An arginine on a strand of the target, a YybH family protein from Micromonosporaceae, offers a binder both a charge to pair with and a long side chain to pack against. Beside it lies a hydrophobic patch, which an 85-residue minibinder covers with its second helix while its third runs along neighboring target residues. All structures here are computed, so every effect on binding is a prediction and not a measurement.

Target sequence: MGNATDPATPRGALDTLLTAIVAGDADAIVDCYAGVEDLHVFVEGPRWQTVGHTAVAKGWRDFCAAAMSVTAVDITDGPWVHGTDGDAAGEAGALSSLSATVRMSIRTVAGERAVPMRLTWVLRRDTDRWRIVHEHASQPLADPYGVGDWLVTPAAT

Starting binder: VIEKFKKLKEKAGDAFDLNAGVAVMIFRAESGSFNFSEKQIREMALVLLENTATYLEKQGMEEDAKELRELIENDFDELVEYLSQ

The two are predicted to dock like this:
Amino acid sequence: MGNATDPATPRGALDTLLTAIVAGDADAIVDCYAGVEDLHVFVEGPRWQTVGHTAVAKGWRDFCAAAMSVTAVDITDGPWVHGTDGDAAGEAGALSSLSATVRMSIRTVAGERAVPMRLTWVLRRDTDRWRIVHEHASQPLADPYGVGDWLVTPAAT
Amino acid sequence: VIEKFKKLKEKAGDAFDLNAGVAVMIFRAESGSFNFSEKQIREMALVLLENTATYLEKQGMEEDAKELRELIENDFDELVEYLSQ
Repeated sequence: MGNATDPATPRGALDTLLTAIVAGDADAIVDCYAGVEDLHVFVEGPRWQTVGHTAVAKGWRDFCAAAMSVTAVDITDGPWVHGTDGDAAGEAGALSSLSATVRMSIRTVAGERAVPMRLTWVLRRDTDRWRIVHEHASQPLADPYGVGDWLVTPAAT
Repeated sequence: VIEKFKKLKEKAGDAFDLNAGVAVMIFRAESGSFNFSEKQIREMALVLLENTATYLEKQGMEEDAKELRELIENDFDELVEYLSQ
């Protein structure tokens, strides 16, 4: 198994990102993303999408400048690896996808919150490490019709 | 009050929108939906506004951050009403 904190493998690149997030280290976080114009991110929230390294980097820098901190990111399921093996160094241009469920512990002015997220990362082998080219974060919605039992039964219809 | 807030929001730029998205993310996880209680709406507003004030301060805009924090302290109910439209 490769070095889990070494971004030379897909699994190591994911662990590097999560460690940087808990450290609140915006430069280290941003370094995990590919410096390309077609970097594409969906995050949970009102933003439709974020495109390009400059915009993604600004988003993370603004997040790290806020009055809150991520105190833990625990993988609760996964990572599930597809494409190149999660422990492989890979050849330049290779792709690997990682998906996971996590629980983020976030300290805010309104108290500490635990935030479950479902995430997918698509990584591409750069010359010296794996970098993120696509990221998708989501949370399930409550089932408004009561036919699923995923999170919360809707209030009376 | 609202015109002062709008000017501060503009100075924060898209960082304000990021902070709004973060507040929604955190509290939607708690509620499981976008049906927020009155208490949650006020807590979301507090997180959004205080994160924005801290952002302004870290950008070296200390007077703007102070003005926003004064609005939070003195006019919070009016800000919450405006933000929840």

Each mutant is made from the parent, meaning the best design so far.

## Mutant 1: A23V and F27Y

Checked in silico, A23V with F27Y looks like a large upgrade. Both sit on binder helix 2. A23 has no steady contact, whereas the larger valine reaches target M68. F27 rests against target R113, and tyrosine hydrogen-bonds to that arginine. Either the added hydrophobic contact or the polar bond could explain the gain, and both substitutions carry forward.

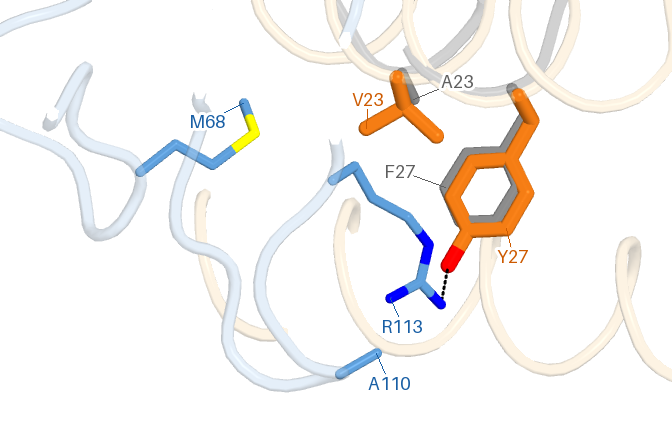
Binder A23V and F27Y, with old side chains in gray, new ones in orange, and target M68, A110 and R113 in blue. These views use one predicted model apiece and draw its polar contacts as dashes; the text counts only contacts that most of the models share.

## Mutant 2: Y55M

Predicted binding after Y55M is weaker. On helix 3, the tyrosine hydrogen-bonds to target D62 and lies against D62 and A65. Methionine keeps that packing and adds target A66, but gives up the bond, and binder V23 and N51 lose contacts with target M68. Which difference matters is unclear. The parent keeps Y55.

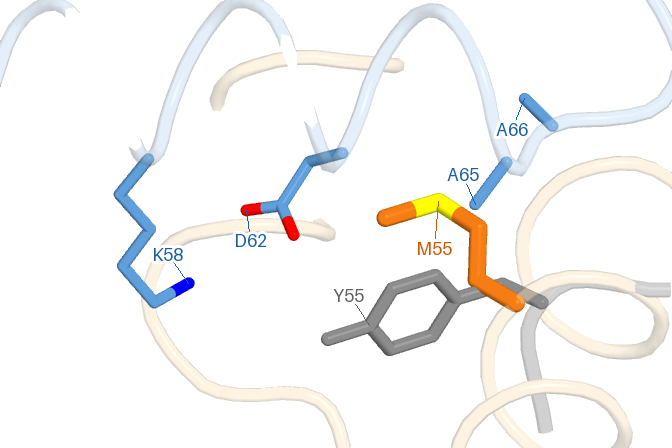
Binder Y55M beside target K58, D62, A65 and A66.

## Mutant 3: L46M and K58I

With L46M and K58I, modeled binding goes down. Neither helix 3 position changes partners: residue 46 still grazes target V109, and residue 58 still meets target A65. Farther off, binder D14 loses its salt bridge to the target's K58, and binder V23 leaves target M68. The cost may therefore be indirect, and the pair is dropped.

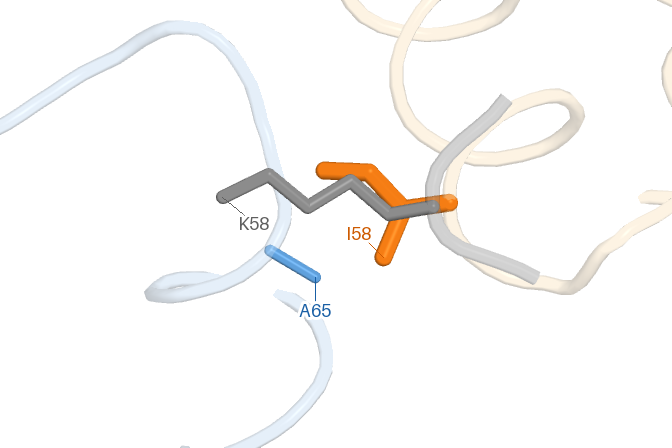
Binder K58I next to target A65.

## Mutant 4: N19I and I26H

In silico, N19I with I26H looks like a large downgrade. On helix 2, I19 settles against target A66, which asparagine only brushes. I26 sits among target I106, R113 and V115; histidine trades V115 for T108 and makes hydrogen bonds with I106 and R113. Meanwhile, target R113 loses its bonds to binder Y27 and E43. A polar ring plausibly fits this hydrophobic spot poorly, though its effect cannot be separated from that of N19I. Neither is kept.

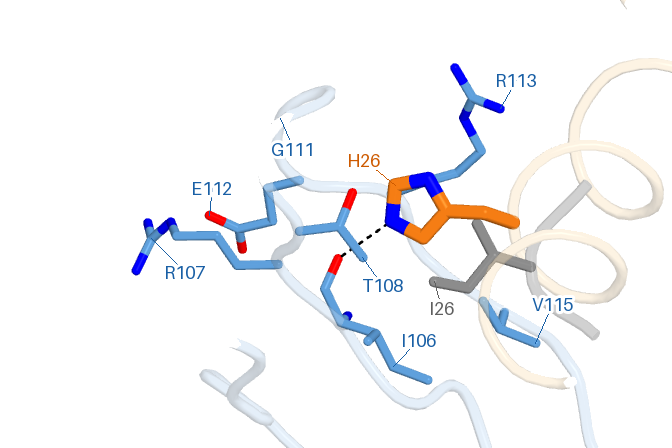
Binder I26H among target I106, T108, R113 and V115.

## Mutant 5: G21E and Y27F

Binding after G21E and Y27F is predicted to be weaker. The new glutamate on helix 2 lies against target P46 and forms a salt bridge and a hydrogen bond with target R47. However, binder D14 loses its links to target R47 and K58, and F27 cannot make tyrosine's hydrogen bond to target R113. These losses may outweigh the new pairing, and the parent stands.

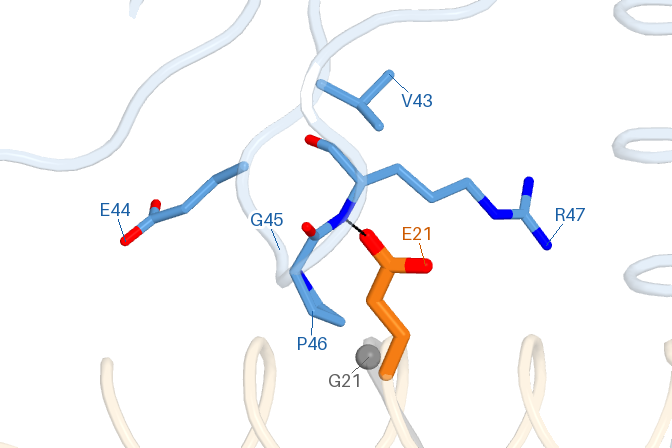
Binder G21E alongside target E44, G45, P46 and R47.

## Mutant 6: A29V and E50R

For A29V with E50R, predicted binding goes down sharply. In the parent, A29 on helix 2 touches target V115, and E50 on helix 3 touches target V109. The mutant cannot be placed reliably on the target, so there are no new contacts to interpret. Crowding by the branched valine and the charge reversal are both possible causes. Both substitutions are discarded.

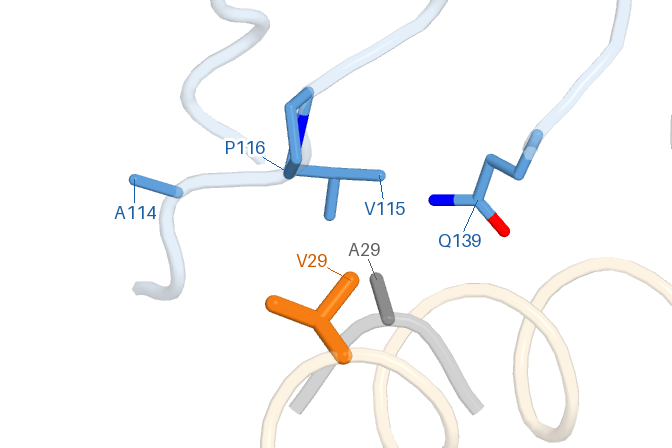
Binder A29V with target A114, V115, P116 and Q139.

## Mutant 7: A15D and N19L

A computational check of A15D with N19L points to a large downgrade. A15 on helix 2 rests on target D62. Aspartate puts a negative charge beside that acid and pairs with target K58, while binder D14 loses its bonds to target K58 and R47. L19 only skims target M68. Repulsion and the displacement of D14 are plausible causes, although neither substitution is tested alone. The parent is unchanged.

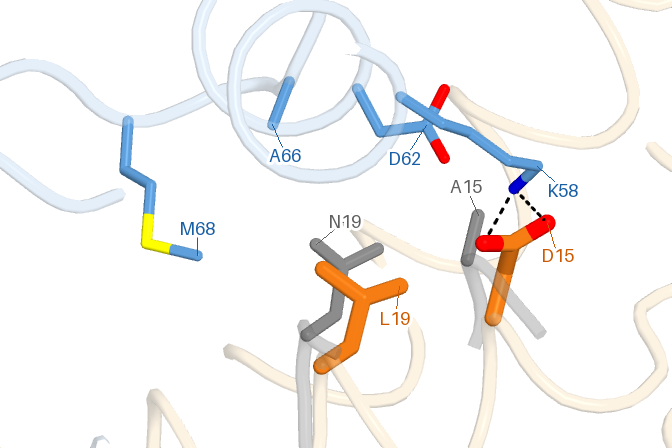
Binder A15D and N19L near target K58, D62, A66 and M68.

## Mutant 8: N19F

Computed binding after N19F is stronger. Where asparagine hardly reaches target A66 and M68, phenylalanine extends from helix 2 to press against both, and against D62. The broad ring probably covers surface that the small amide leaves open. Binder R28 also gains a salt bridge to target E44, while binder V23 and N51 each give up a contact with target M68. N19F joins the parent.

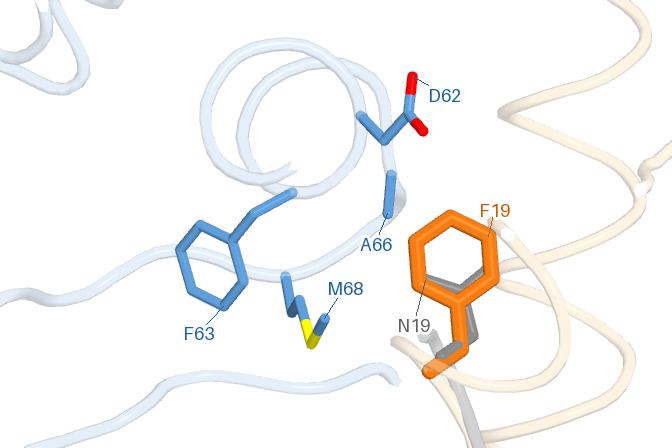
Binder N19F with target D62, F63, A66 and M68.

## Mutant 9: L46F and N51E

With L46F and N51E, expected binding goes down. On helix 3, F46 meets target V109 just as leucine does. E51 hydrogen-bonds to the backbone of target A67 and M68 but lacks asparagine's packing against A66, and binder F19 loses target M68. Placing a charge in this snug region may cost more than the extra bond returns, though the bulk of F46 could also contribute. Neither carries forward.

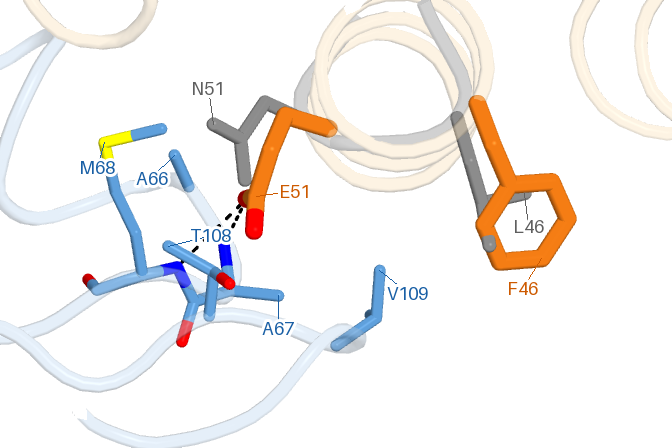
Binder L46F and N51E with target A66, A67, M68, T108 and V109.

## Mutant 10: R28N

Checked in silico, R28N looks like a wash. The helix 2 arginine pairs with target E44, hydrogen-bonds to the backbone of target P140 and leans on L141. Asparagine replaces all this with a hydrogen bond to target Q139. The salt bridge seems to add little net benefit, as is common where water competes for charges. The parent retains R28.

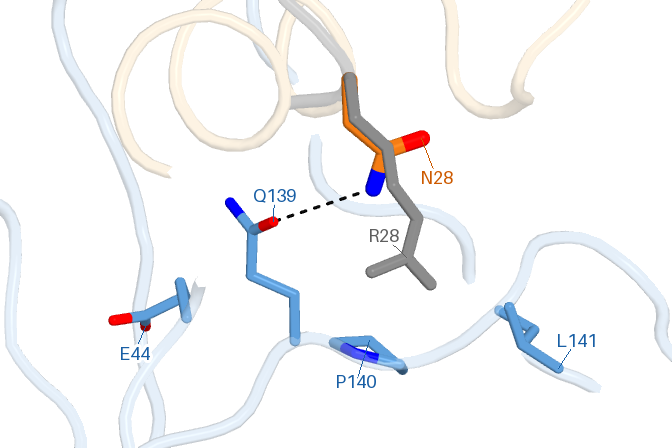
Binder R28N near target E44, Q139, P140 and L141.

## Mutant 11: Y55L

Predicted binding after Y55L is about the same. Leucine stays against target D62 without tyrosine's hydrogen bond, and the bridge from binder R28 to target E44 lapses. This suggests that the hydroxyl at position 55 is dispensable. Y55 stays in the parent.

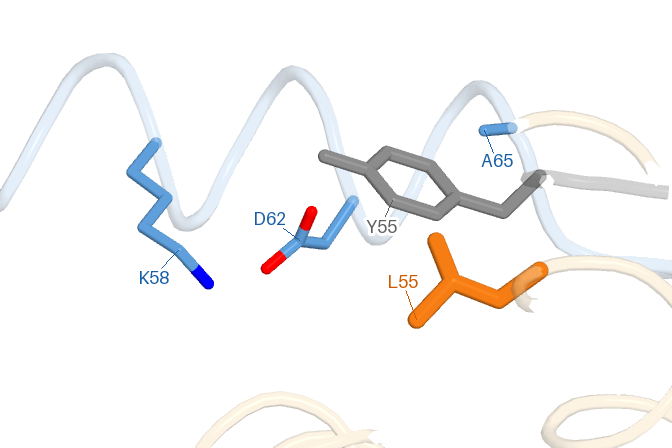
Binder Y55L beside target K58, D62 and A65.

## Mutant 12: V47F

With V47F, modeled binding drops steeply. The helix 3 valine fits against target loop residues T108 and A110. Phenylalanine keeps T108, leaves A110 and reaches target M68, and several contacts appear elsewhere. The contacts alone do not explain so large a loss, but the ring may be too bulky to sit here without strain. V47 is retained.

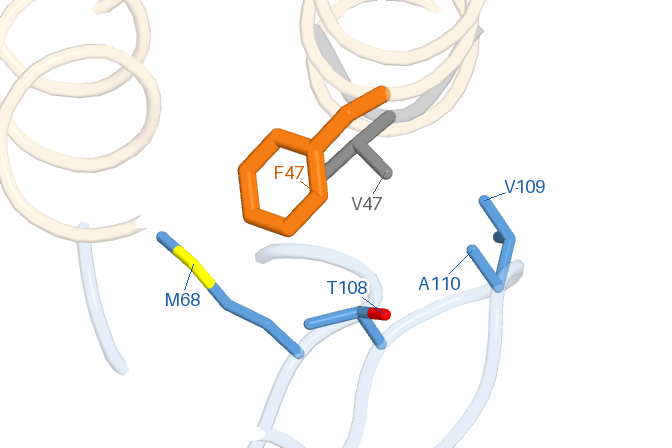
Binder V47F among target M68, T108, V109 and A110.

## Mutant 13: Y55H

In silico, Y55H comes out roughly even with the parent. Histidine only grazes target D62, losing tyrosine's hydrogen bond and packing. Binder F19, N51 and K58 each shed a contact nearby, while binder G32 gains a backbone hydrogen bond to target A142, which may compensate. The substitution is not adopted.

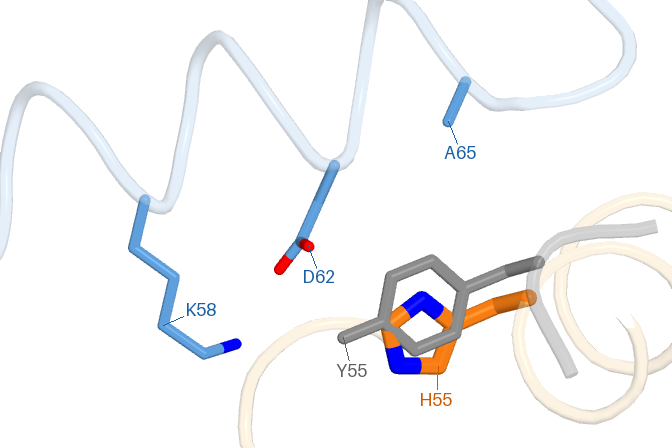
Binder Y55H with target K58, D62 and A65.

## Mutant 14: D14E and Y55V

Binding after D14E and Y55V is predicted to be much weaker. D14 on helix 2 forms salt bridges with target R47 and K58, plus a backbone hydrogen bond to R47. Glutamate has the same charge but is one carbon longer, and it scarcely contacts R47. V55 shifts from target D62 to A66, and binder F19 also loses D62. Losing the aspartate's network is a likely cause, though valine may share the blame. Both are dropped.

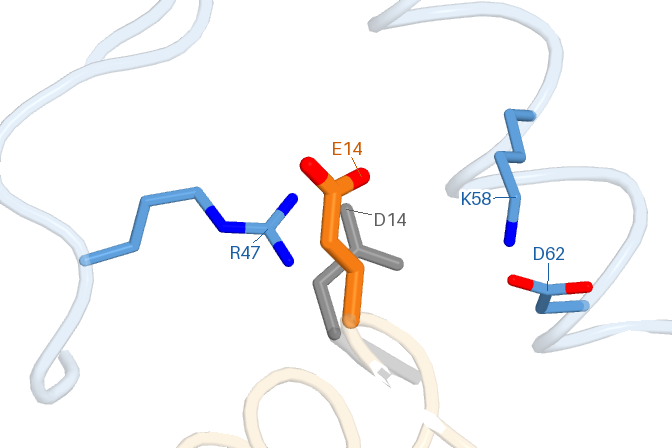
Binder D14E near target R47, K58 and D62.

## Mutant 15: Y55R

For Y55R, computed binding goes down. Arginine replaces tyrosine's hydrogen bond and packing at target D62 with a salt bridge, but brings its charge close to the target's K58. Binder F19, N51 and K58 lose the same contacts as in the neutral Y55H mutant, which makes repulsion the likelier explanation. The parent keeps its tyrosine.

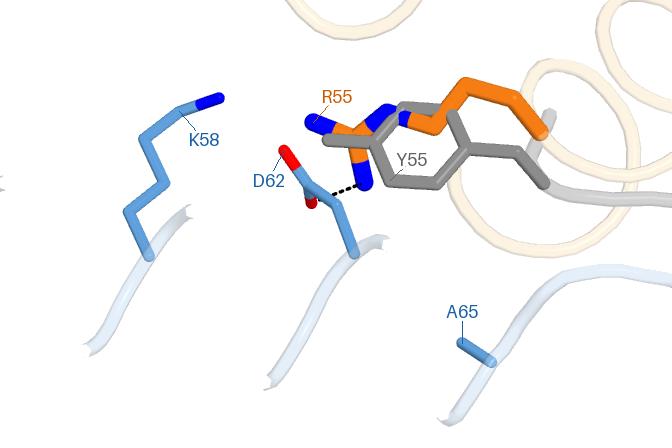
Binder Y55R next to target K58, D62 and A65.

## Mutant 16: G21E

Checked computationally on its own, G21E looks like a wash. Glycine makes only glancing contact, while glutamate again packs against target P46 and bonds with target R47. Binder D14 loses R47 in exchange, so the two acids appear to compete for one partner. Unlike in mutant 5, D14 keeps target K58 and Y27 is present, either of which may explain the milder result, though the parent also differs. G21 remains.

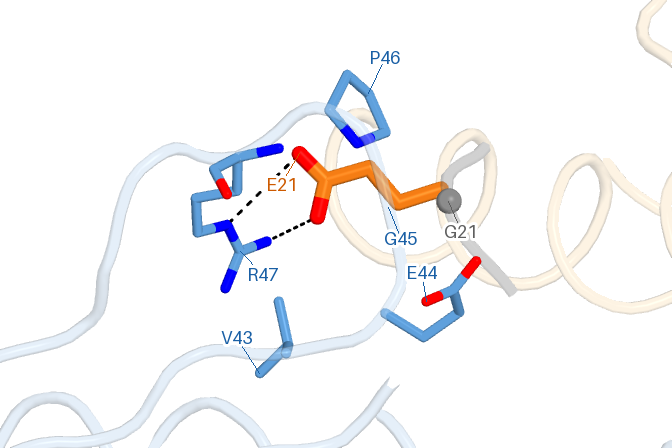
Binder G21E with target V43, E44, G45, P46 and R47.

## Mutant 17: G32N

Expected binding after G32N is essentially unchanged. In the binder loop following helix 2, asparagine rests against target A142, which glycine only brushes. Binder R28 comes away from target L141, so one peripheral contact may simply replace another. The parent keeps G32.

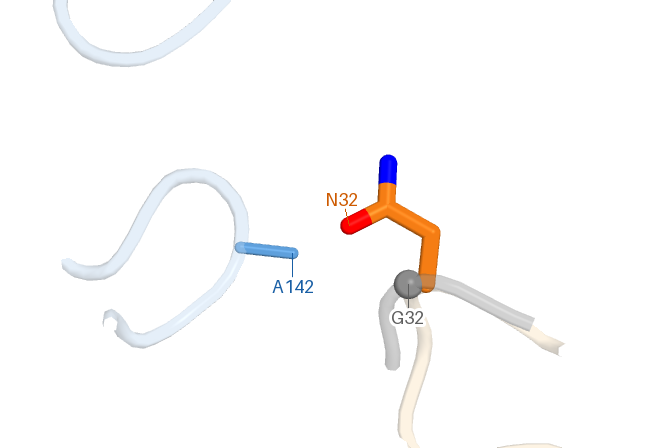
Binder G32N beside target A142.

## The resulting design and what the target favors

The best design overall is mutant 8, which carries N19F, A23V and F27Y and is predicted to bind far better than the starting binder.

Final binder: VIEKFKKLKEKAGDAFDLFAGVVVMIYRAESGSFNFSEKQIREMALVLLENTATYLEKQGMEEDAKELRELIENDFDELVEYLSQ

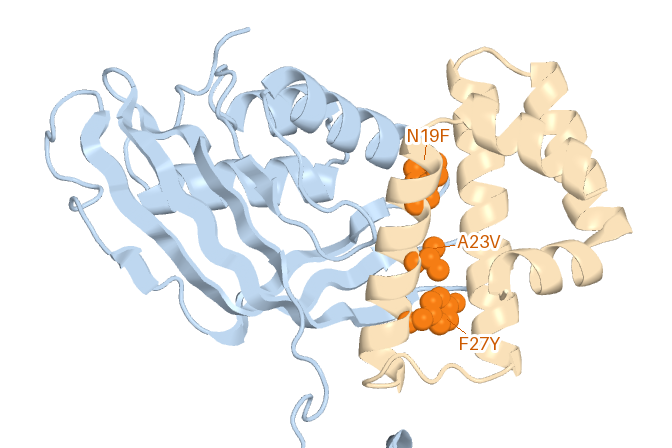
The final complex, with the target in pale blue, the binder in pale orange, and the side chains changed by N19F, A23V and F27Y as orange spheres.

The predictions favor a hydrophobic face on binder helix 2, where L18, V22, M25 and I26 cover target F63, M68, I106, V115 and M117. Phenylalanine at binder position 19 extends that face and is the only substitution that helps by itself. V23 and Y27 help as a pair, although neither holds a steady contact in the final model.

Around this core, the models favor a short acid at binder position 14 to bridge target R47 and K58, while binder E30 and E43 pair with target R113. On helix 3, they favor a compact valine at 47 and, less certainly, a neutral amide at 51. There is room to vary: binder positions 28 and 32 accept asparagine, 21 accepts glutamate, and 55 accepts leucine or histidine, all without predicted gain.

The predictions argue against phenylalanine at binder position 47 and methionine or arginine at 55. On the weaker evidence of paired substitutions, they also disfavor a longer acid at 14, an acid at 15 beside target D62, a polar ring at 26, and the combinations A29V with E50R and L46M with K58I.